A binder for this site on the Streptococcus pyrophosphatase PpaX faced a problem of mixed chemistry. The target's helices presented aromatic rings interspersed with lysines, while its loops offered arginines, a histidine and stretches of backbone. Nonpolar surface had to be covered without stranding the charged groups beside it, which give up water reluctantly unless offered another partner.

The target sequence was: MTTLIWDFDGTLVDSYEAIGEALKDTYAHYDLTFNEEWVMSFIIKESVKALLYKVAKEEDLDFAELSSFFKKEQEANDHKINPMPHMAEILKQTKQAGVSHFVYTHKGITANDVLERLGVHQYFTEVVTSANGFARKPEPEAIDYLLEKYHLDKSDTYYVGDRRIDVEAAENAGIKSINLGQPNSKINQKIADLSDIPVLLKA

The starting design was a 75-residue minibinder: MSGYYREMSLEDLKEFYNLVKADEEEAFKEGRKAGLSKEEILGQLYSSGLYDELALKVLERAIKEKKKENEKNNQ

Backbone model:
Amino acid sequence: MTTLIWDFDGTLVDSYEAIGEALKDTYAHYDLTFNEEWVMSFIIKESVKALLYKVAKEEDLDFAELSSFFKKEQEANDHKINPMPHMAEILKQTKQAGVSHFVYTHKGITANDVLERLGVHQYFTEVVTSANGFARKPEPEAIDYLLEKYHLDKSDTYYVGDRRIDVEAAENAGIKSINLGQPNSKINQKIADLSDIPVLLKA
Amino acid sequence: MSGYYREMSLEDLKEFYNLVKADEEEAFKEGRKAGLSKEEILGQLYSSGLYDELALKVLERAIKEKKKENEKNNQ
């Protein structure tokens, strides 16, 4: 039986739009010019915290105050988290083909609320979040938990993610990887978008 | 670019480390007041999903590498 274990942010959902809106609102609050393309490129490559430190330094702002304001804006924009292209379609298609689905994310239990709002929670046998208390990626503990509990076939189990740490977690657990951002390797298959997954699995 | 940390001085890297650490400590303090478990606090602290939860580890590595770089280039 083929199994997909999914990362959440950047894989099932596009959190970047919601984060981008929160950053835009934060910049507006401090009367800063918001260059969306540059800012979004920076946070993908580095991090939001690195961006906020850079802004605080350059604009002579208090980092803690800036971070707190951003955090409040981010929470206010959670409703703007949208599915990645083709997410619901491929979950339905693969579920009907007998694929088992799980989520493993560093996000908290609010990941369940987003999945319910997007109408796809029913496709997942279990959603593992930070609330489960497993060692974080790239440690394999959470993936090993799912493999053992559900007796999953390692040779036909994939971790689907978007970052290098996701490929590392899959490797450490002895399973395959499908990744939106990382190059092909012995265990990883790069995809352009989620619609590539049904085609890849038919091999 | 992944070059932002390379542009930072050792002093700025240490400052950034301390600011991130203080932000996390404040989040734990607030979460405990609200009755949240450690796991719930961690989830909220890193709820962006952008791996900010690794920020202290990344900064520790950057500080270590900047110290080595300064020793090689140190005048």

All structures described here were modeled, and the effects on binding are estimates that no experiment has tested.

In the starting model, the binder's N-terminal loop and first helix lay against the target helix bearing Lys49, Tyr53 and Lys57. Its second helix met the target around Ser130 to Gly133, and the loop that followed reached target Tyr16, Ile19, His106 and Arg136. Each round changed the best binder so far, called the incumbent, and was judged against it.

The first round combined Asp12Leu, in the first helix, with Tyr46Ile, in the loop after the second. The pair was predicted to be strongly deleterious. Asp12 had formed a salt bridge with target Lys57 and a hydrogen bond from its backbone to target Tyr53, while Tyr46 had only grazed target Arg136. The variant could not be placed reliably on the target. Losing the salt bridge was a plausible cause, but the changes came together and neither could be blamed alone.

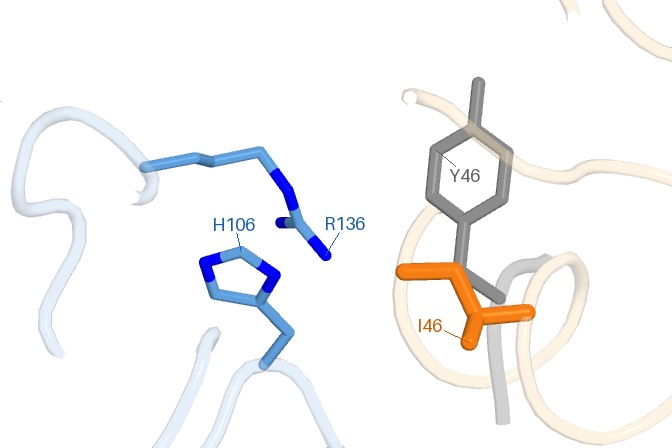
Tyr46Ile is laid onto the earlier pose, with the old side chain in gray, the new one in orange, and target His106 and Arg136 in blue. Each close-up shows one of several predicted models, with close polar atoms joined by dashes; the discussion ignores those that don't recur across predictions.

Round two made Glu39Tyr in the second helix and ranked about level with the incumbent. The glutamate had rested against target Ala131 and Gly133, whereas the tyrosine lay along the target loop from Gly133 to Arg136. Covering more of this loop brought no evident advantage, and the starting design stayed.

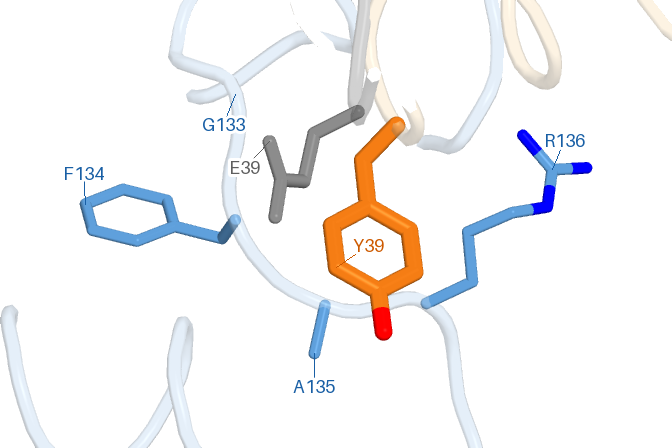
Glu39Tyr is shown in the new pose beside target Gly133, Phe134, Ala135 and Arg136.

In round three, Met8Leu in the N-terminal loop was paired with Leu54Val just before the third helix, and the variant outperformed the incumbent in silico. Leu8 leaned on target Tyr53 as the methionine had, perhaps at a lower cost because leucine has less flexibility to lose. Leu54 had brushed target Ile165, and Val54 found no consistent partner. The backbone of binder Tyr4 also gained a hydrogen bond to target Glu46. This round could not divide the credit, and both changes were carried forward.

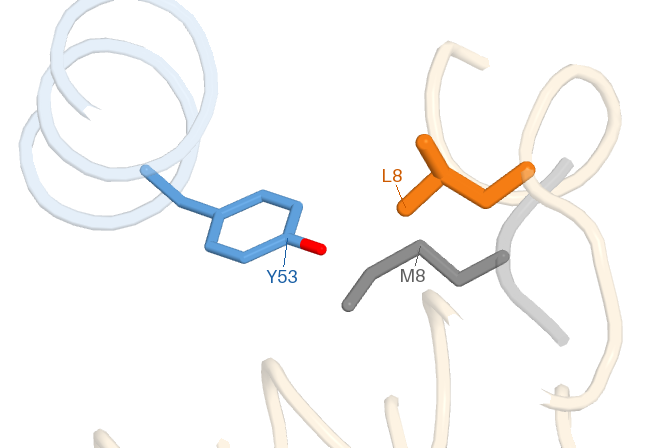
Met8Leu is shown against target Tyr53.

Leu42Tyr, in the second helix, was predicted to be neutral in round four. The leucine had scarcely reached target Arg136, and the tyrosine settled against it. Aromatic rings can pair well with arginine, but any benefit here may have been offset by restraining a flexible side chain. Leu42 was retained.

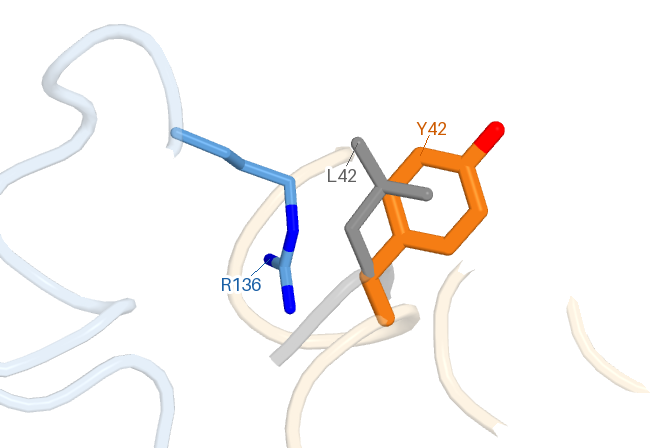
Leu42Tyr is shown next to target Arg136.

Round five returned to the N-terminal loop with Leu8Asp, which ranked far worse. Leucine had covered part of target Tyr53, and with aspartate no dependable model of the complex emerged. Since methionine and leucine were both accommodated, the likely explanation was that this position needed a nonpolar side chain, and a short, strongly hydrated carboxylate could not substitute.

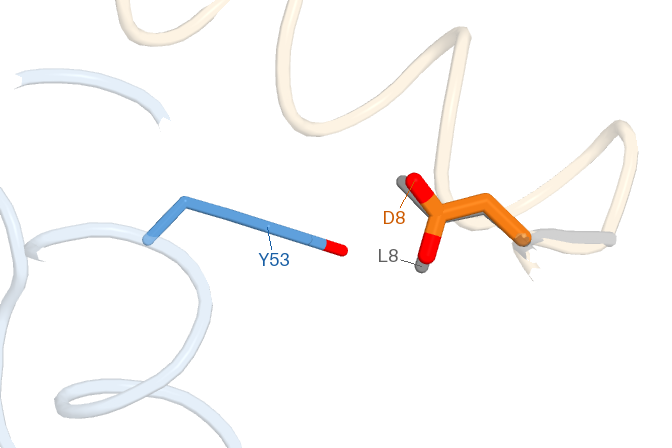
Leu8Asp is laid onto the earlier pose beside target Tyr53.

The sixth round introduced Asp52Asn in the loop between the second and third helices and left the ranking essentially unchanged. Asp52 had lain against target Lys49, while Asn52 instead used its backbone to hydrogen bond with target Arg136. Binder Gly49 lost its backbone hydrogen bond to target Arg163. The negative charge seemed dispensable in this setting, but the change was not adopted.

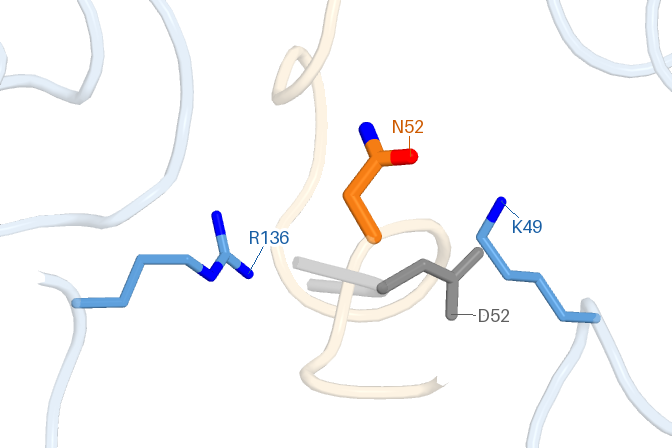
Asp52Asn is shown in the new pose with target Lys49 and Arg136.

With Tyr4Leu in the N-terminal loop, round seven gave what was expected to be a weaker binder. The tyrosine had spread across target Phe42, Glu46, Ala50, Tyr53 and Lys54, with a backbone hydrogen bond to Glu46. Leucine kept only the contact with Ala50. The binder also shifted, parting its Gly49 from target Arg163 and its Leu50 from target Tyr16. The broad ring apparently helped seat the whole binder in a way that a smaller hydrophobic group could not.

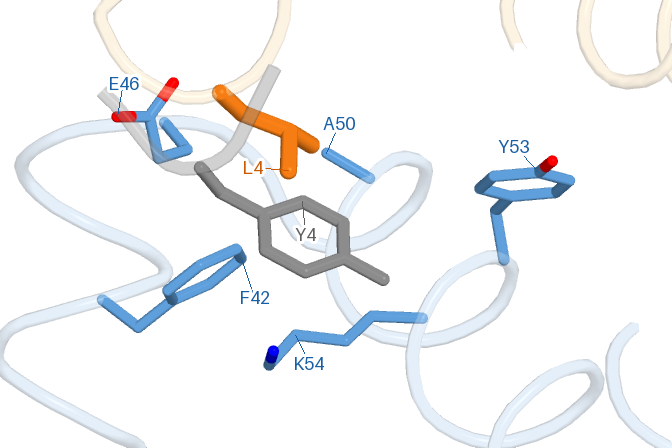
Tyr4Leu is shown among target Phe42, Glu46, Ala50, Tyr53 and Lys54.

Round eight tried Glu15Asn in the first helix, and it underperformed in silico. Glutamate had pressed against target Tyr53, hydrogen bonded to it and formed a salt bridge with target Lys57. The shorter, uncharged asparagine preserved only the hydrogen bond. A new bond between the backbones of binder Ser47 and target Gly108 did not appear to compensate, suggesting that length, charge or both mattered at position 15.

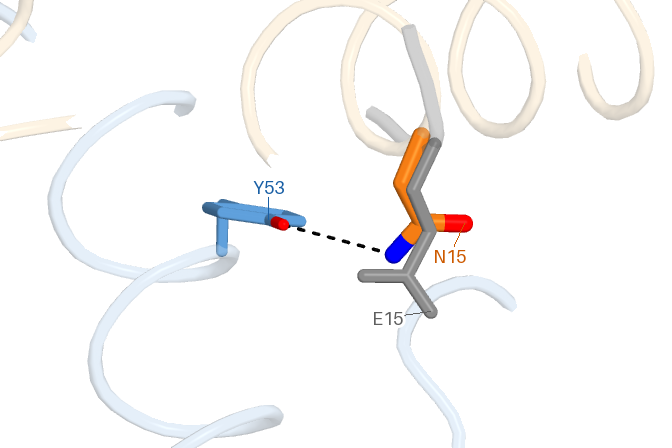
Glu15Asn is shown in the new pose beside target Tyr53.

Farther along that helix, Asp23Glu was predicted to be beneficial in round nine. Both acids formed a salt bridge with target Lys49, but glutamate also touched target Phe63 and hydrogen bonded to target Ser67. Its extra methylene probably let it reach these neighbors without giving up the charge pair. This variant became the incumbent.

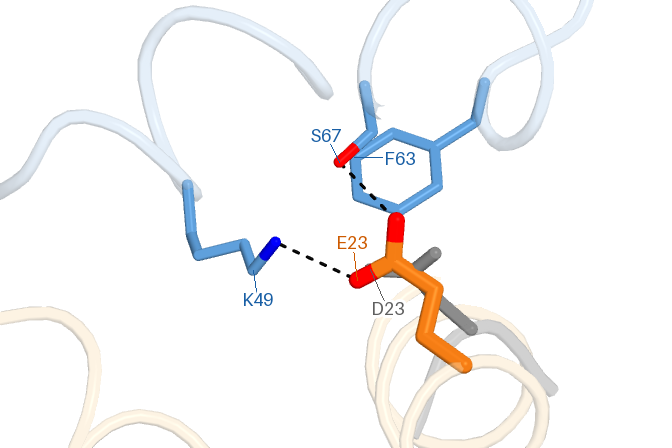
Asp23Glu is shown with target Lys49, Phe63 and Ser67.

Round ten made Glu40Gln in the second helix and ranked no better or worse. Glutamate had skimmed target Ser130 and Ala131. Glutamine, whose amide can donate hydrogen bonds, made one to the backbone of Ala131, while binder Asp52 lost contact with target Lys49. The gain and loss may have balanced, and Glu40 stayed.

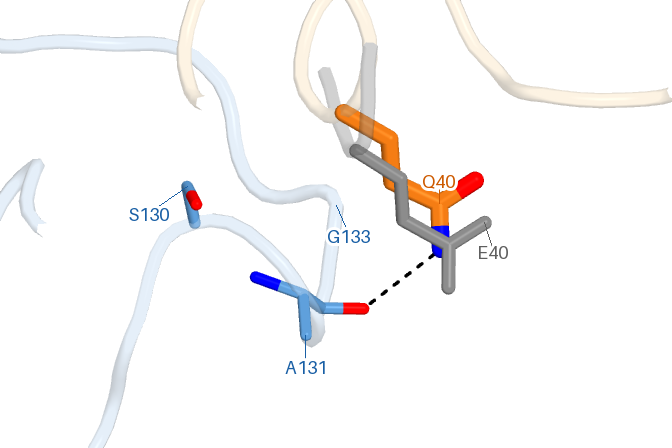
Glu40Gln is shown near target Ser130, Ala131 and Gly133.

The eleventh round, Tyr51Phe in the loop before the third helix, came out neutral in the predictions. Tyrosine had contacted target Ser47 and Arg163. Without its hydroxyl, the ring sat among target Tyr16, Ile19, Ile43 and Val48, and the residue's backbone bonded to that of Val48. Binder Gly43 gained a backbone hydrogen bond to target Ser130, and binder Glu53 lost its hydrogen bond to target His106. The nonpolar surroundings suited phenylalanine, yet the rearrangement seemed an even trade and was not kept.

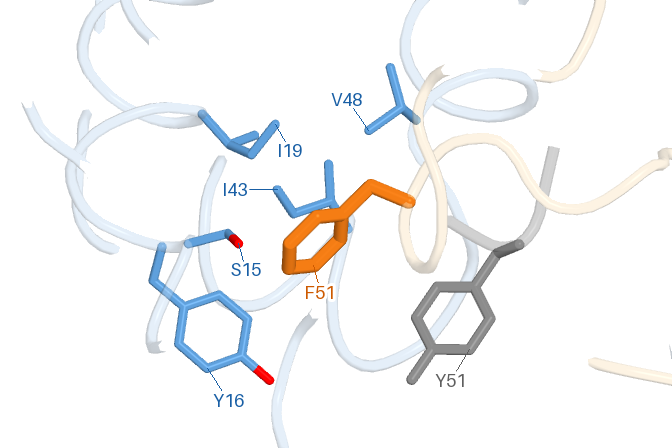
Tyr51Phe is shown in the new pose with target Ser15, Tyr16, Ile19, Ile43 and Val48.

Round twelve placed Ala55Pro at the start of the third helix and ranked better. Alanine and proline alike made only glancing contact with target Lys49, so direct contact did not explain the result. The differences lay in the preceding binder loop: Gly49 gained a backbone hydrogen bond to target Asp9, Leu50 met target Val48, and Tyr51 met target Lys49. Meanwhile, binder Asp52 left Lys49 and binder Glu53 lost its hydrogen bond to target His106. Proline restricts the backbone and is often tolerated where a helix begins, so it may have steadied a favorable loop shape. The change joined the incumbent.

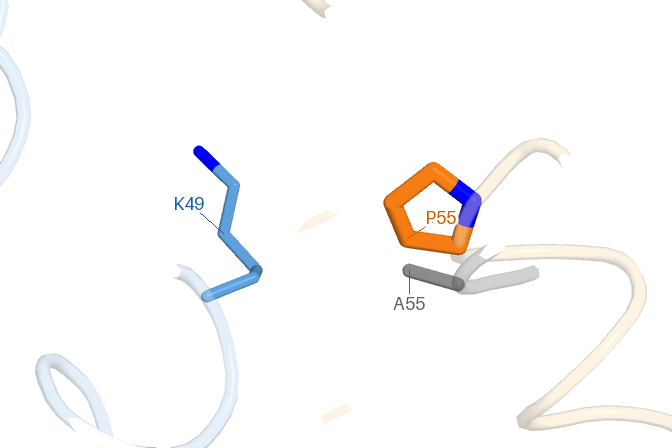
Ala55Pro is shown near target Lys49.

Val54Leu restored the original loop residue in round thirteen and performed on a par with the incumbent in silico. Either side chain rested on target Arg136, although with Leu54, binder Leu50 lost touch with target Val48. Valine stayed. The indifference of position 54 suggested that Met8Leu had driven the gain in round three, with the caveat that the binder had changed since then.

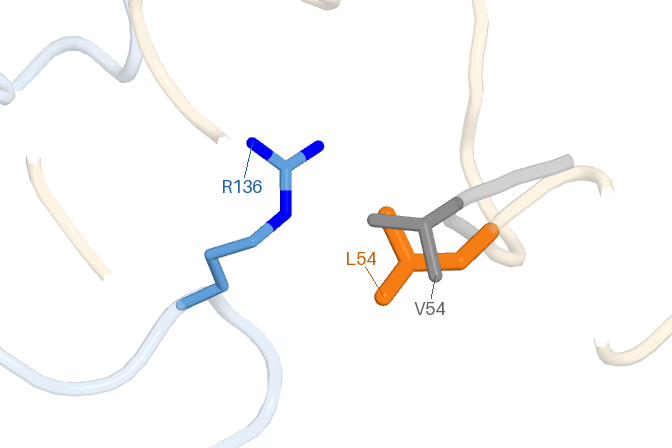
Val54Leu is shown against target Arg136.

Round fourteen repeated Glu40Gln, now with Pro55 present, and it was again predicted to be neutral. Glu40 by then lay against target Ala131, and glutamine kept that contact while adding a hydrogen bond to the alanine's backbone. Binder Glu23 regained contact with target Phe63, and binder Leu50 slipped off target Val48. The added bond may merely have replaced one to water, and the incumbent stood.

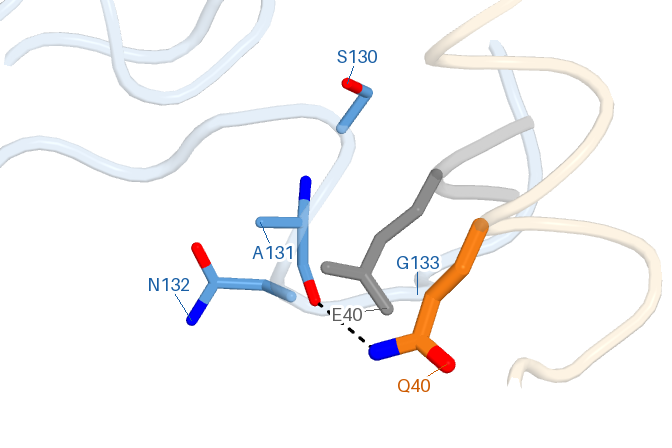
Glu40Gln is shown along target Ser130, Ala131, Asn132 and Gly133.

In round fifteen, the loop change Leu50Ile made little difference to the ranking. Leucine had nestled against target Ile19 and Val48. Isoleucine held both and added target Tyr16, but binder Gly49 lost its backbone hydrogen bond to target Asp9. This nonpolar patch appeared to accept either isomer, and leucine remained.

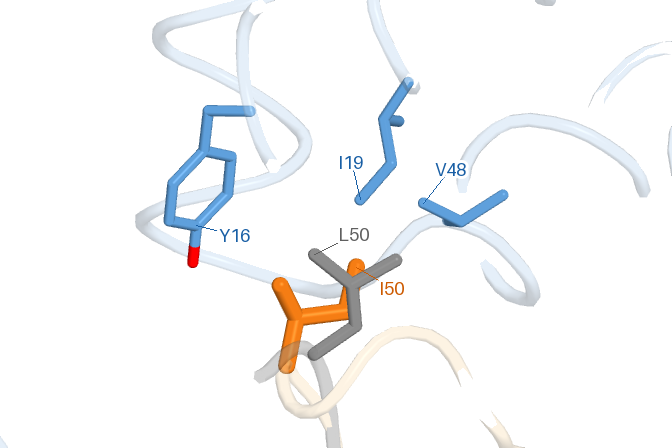
Leu50Ile is shown with target Tyr16, Ile19 and Val48.

Round sixteen combined Ser2His near the N-terminus with Gly43Ile in the second helix, and the result was expected to bind more weakly. Histidine, like serine, hardly engaged target Glu46. Gly43 had sat just within reach of target His106, Ser130 and Arg136, and isoleucine pressed on Ser130. Binder Tyr51 gained contact with target Ser47, but binder Glu39, Glu40 and Leu50 came away from target Gly133, Ala131 and Val48, respectively. Added bulk may have propped the second helix off the target, although neither change was tested alone. Both were dropped.

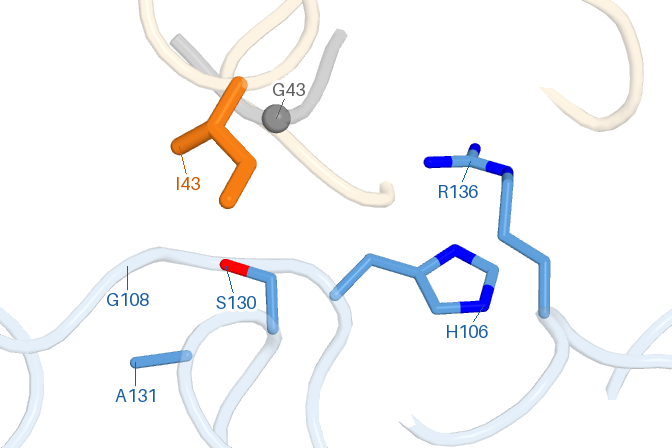
Gly43Ile is shown among target His106, Gly108, Ser130, Ala131 and Arg136.

The best design overall was the incumbent from round twelve, which carried Met8Leu, Asp23Glu, Leu54Val and Ala55Pro. It ranked far better than the start, and its interface was predicted with confidence.

Its sequence was: MSGYYRELSLEDLKEFYNLVKAEEEEAFKEGRKAGLSKEEILGQLYSSGLYDEVPLKVLERAIKEKKKENEKNNQ

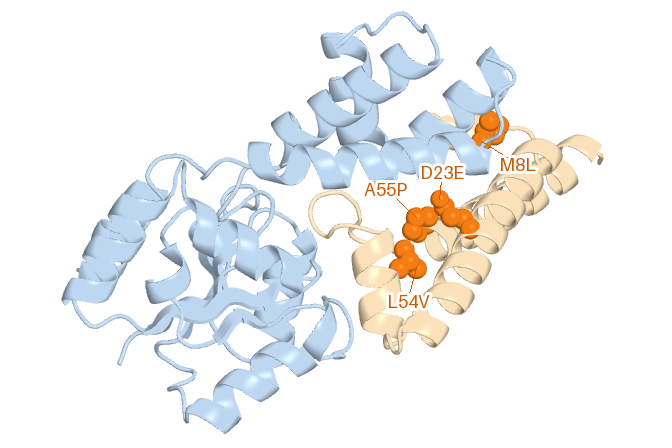
The whole final complex is shown with the target in pale blue, the binder in pale orange, and the side chains that differ from the start as orange spheres.

The predictions favored a binder that covered the region around target Tyr53 with nonpolar side chains and met the nearby lysines with acids. On the binder, that meant a broad aromatic ring at position 4 and leucine at 8, alongside Phe16, Leu19 and Val20, which were never varied. Binder Asp12 and Glu15 paired with target Lys57, and glutamate at 23 had the reach for both target Lys49 and Ser67. The binder loop from Ser48 to Val54 supplied further contacts, with a branched hydrophobic residue at 50 and, preferably, proline following at 55.

Extra contacts from binder positions 39, 40 and 42 to the target's loop earned no predicted gain. The models argued against a negative charge at binder position 8, a smaller aliphatic side chain at 4 and a short neutral one at 15. Less certainly, since these changes came paired with others, they also argued against removing the acid at 12 or adding bulk at 43.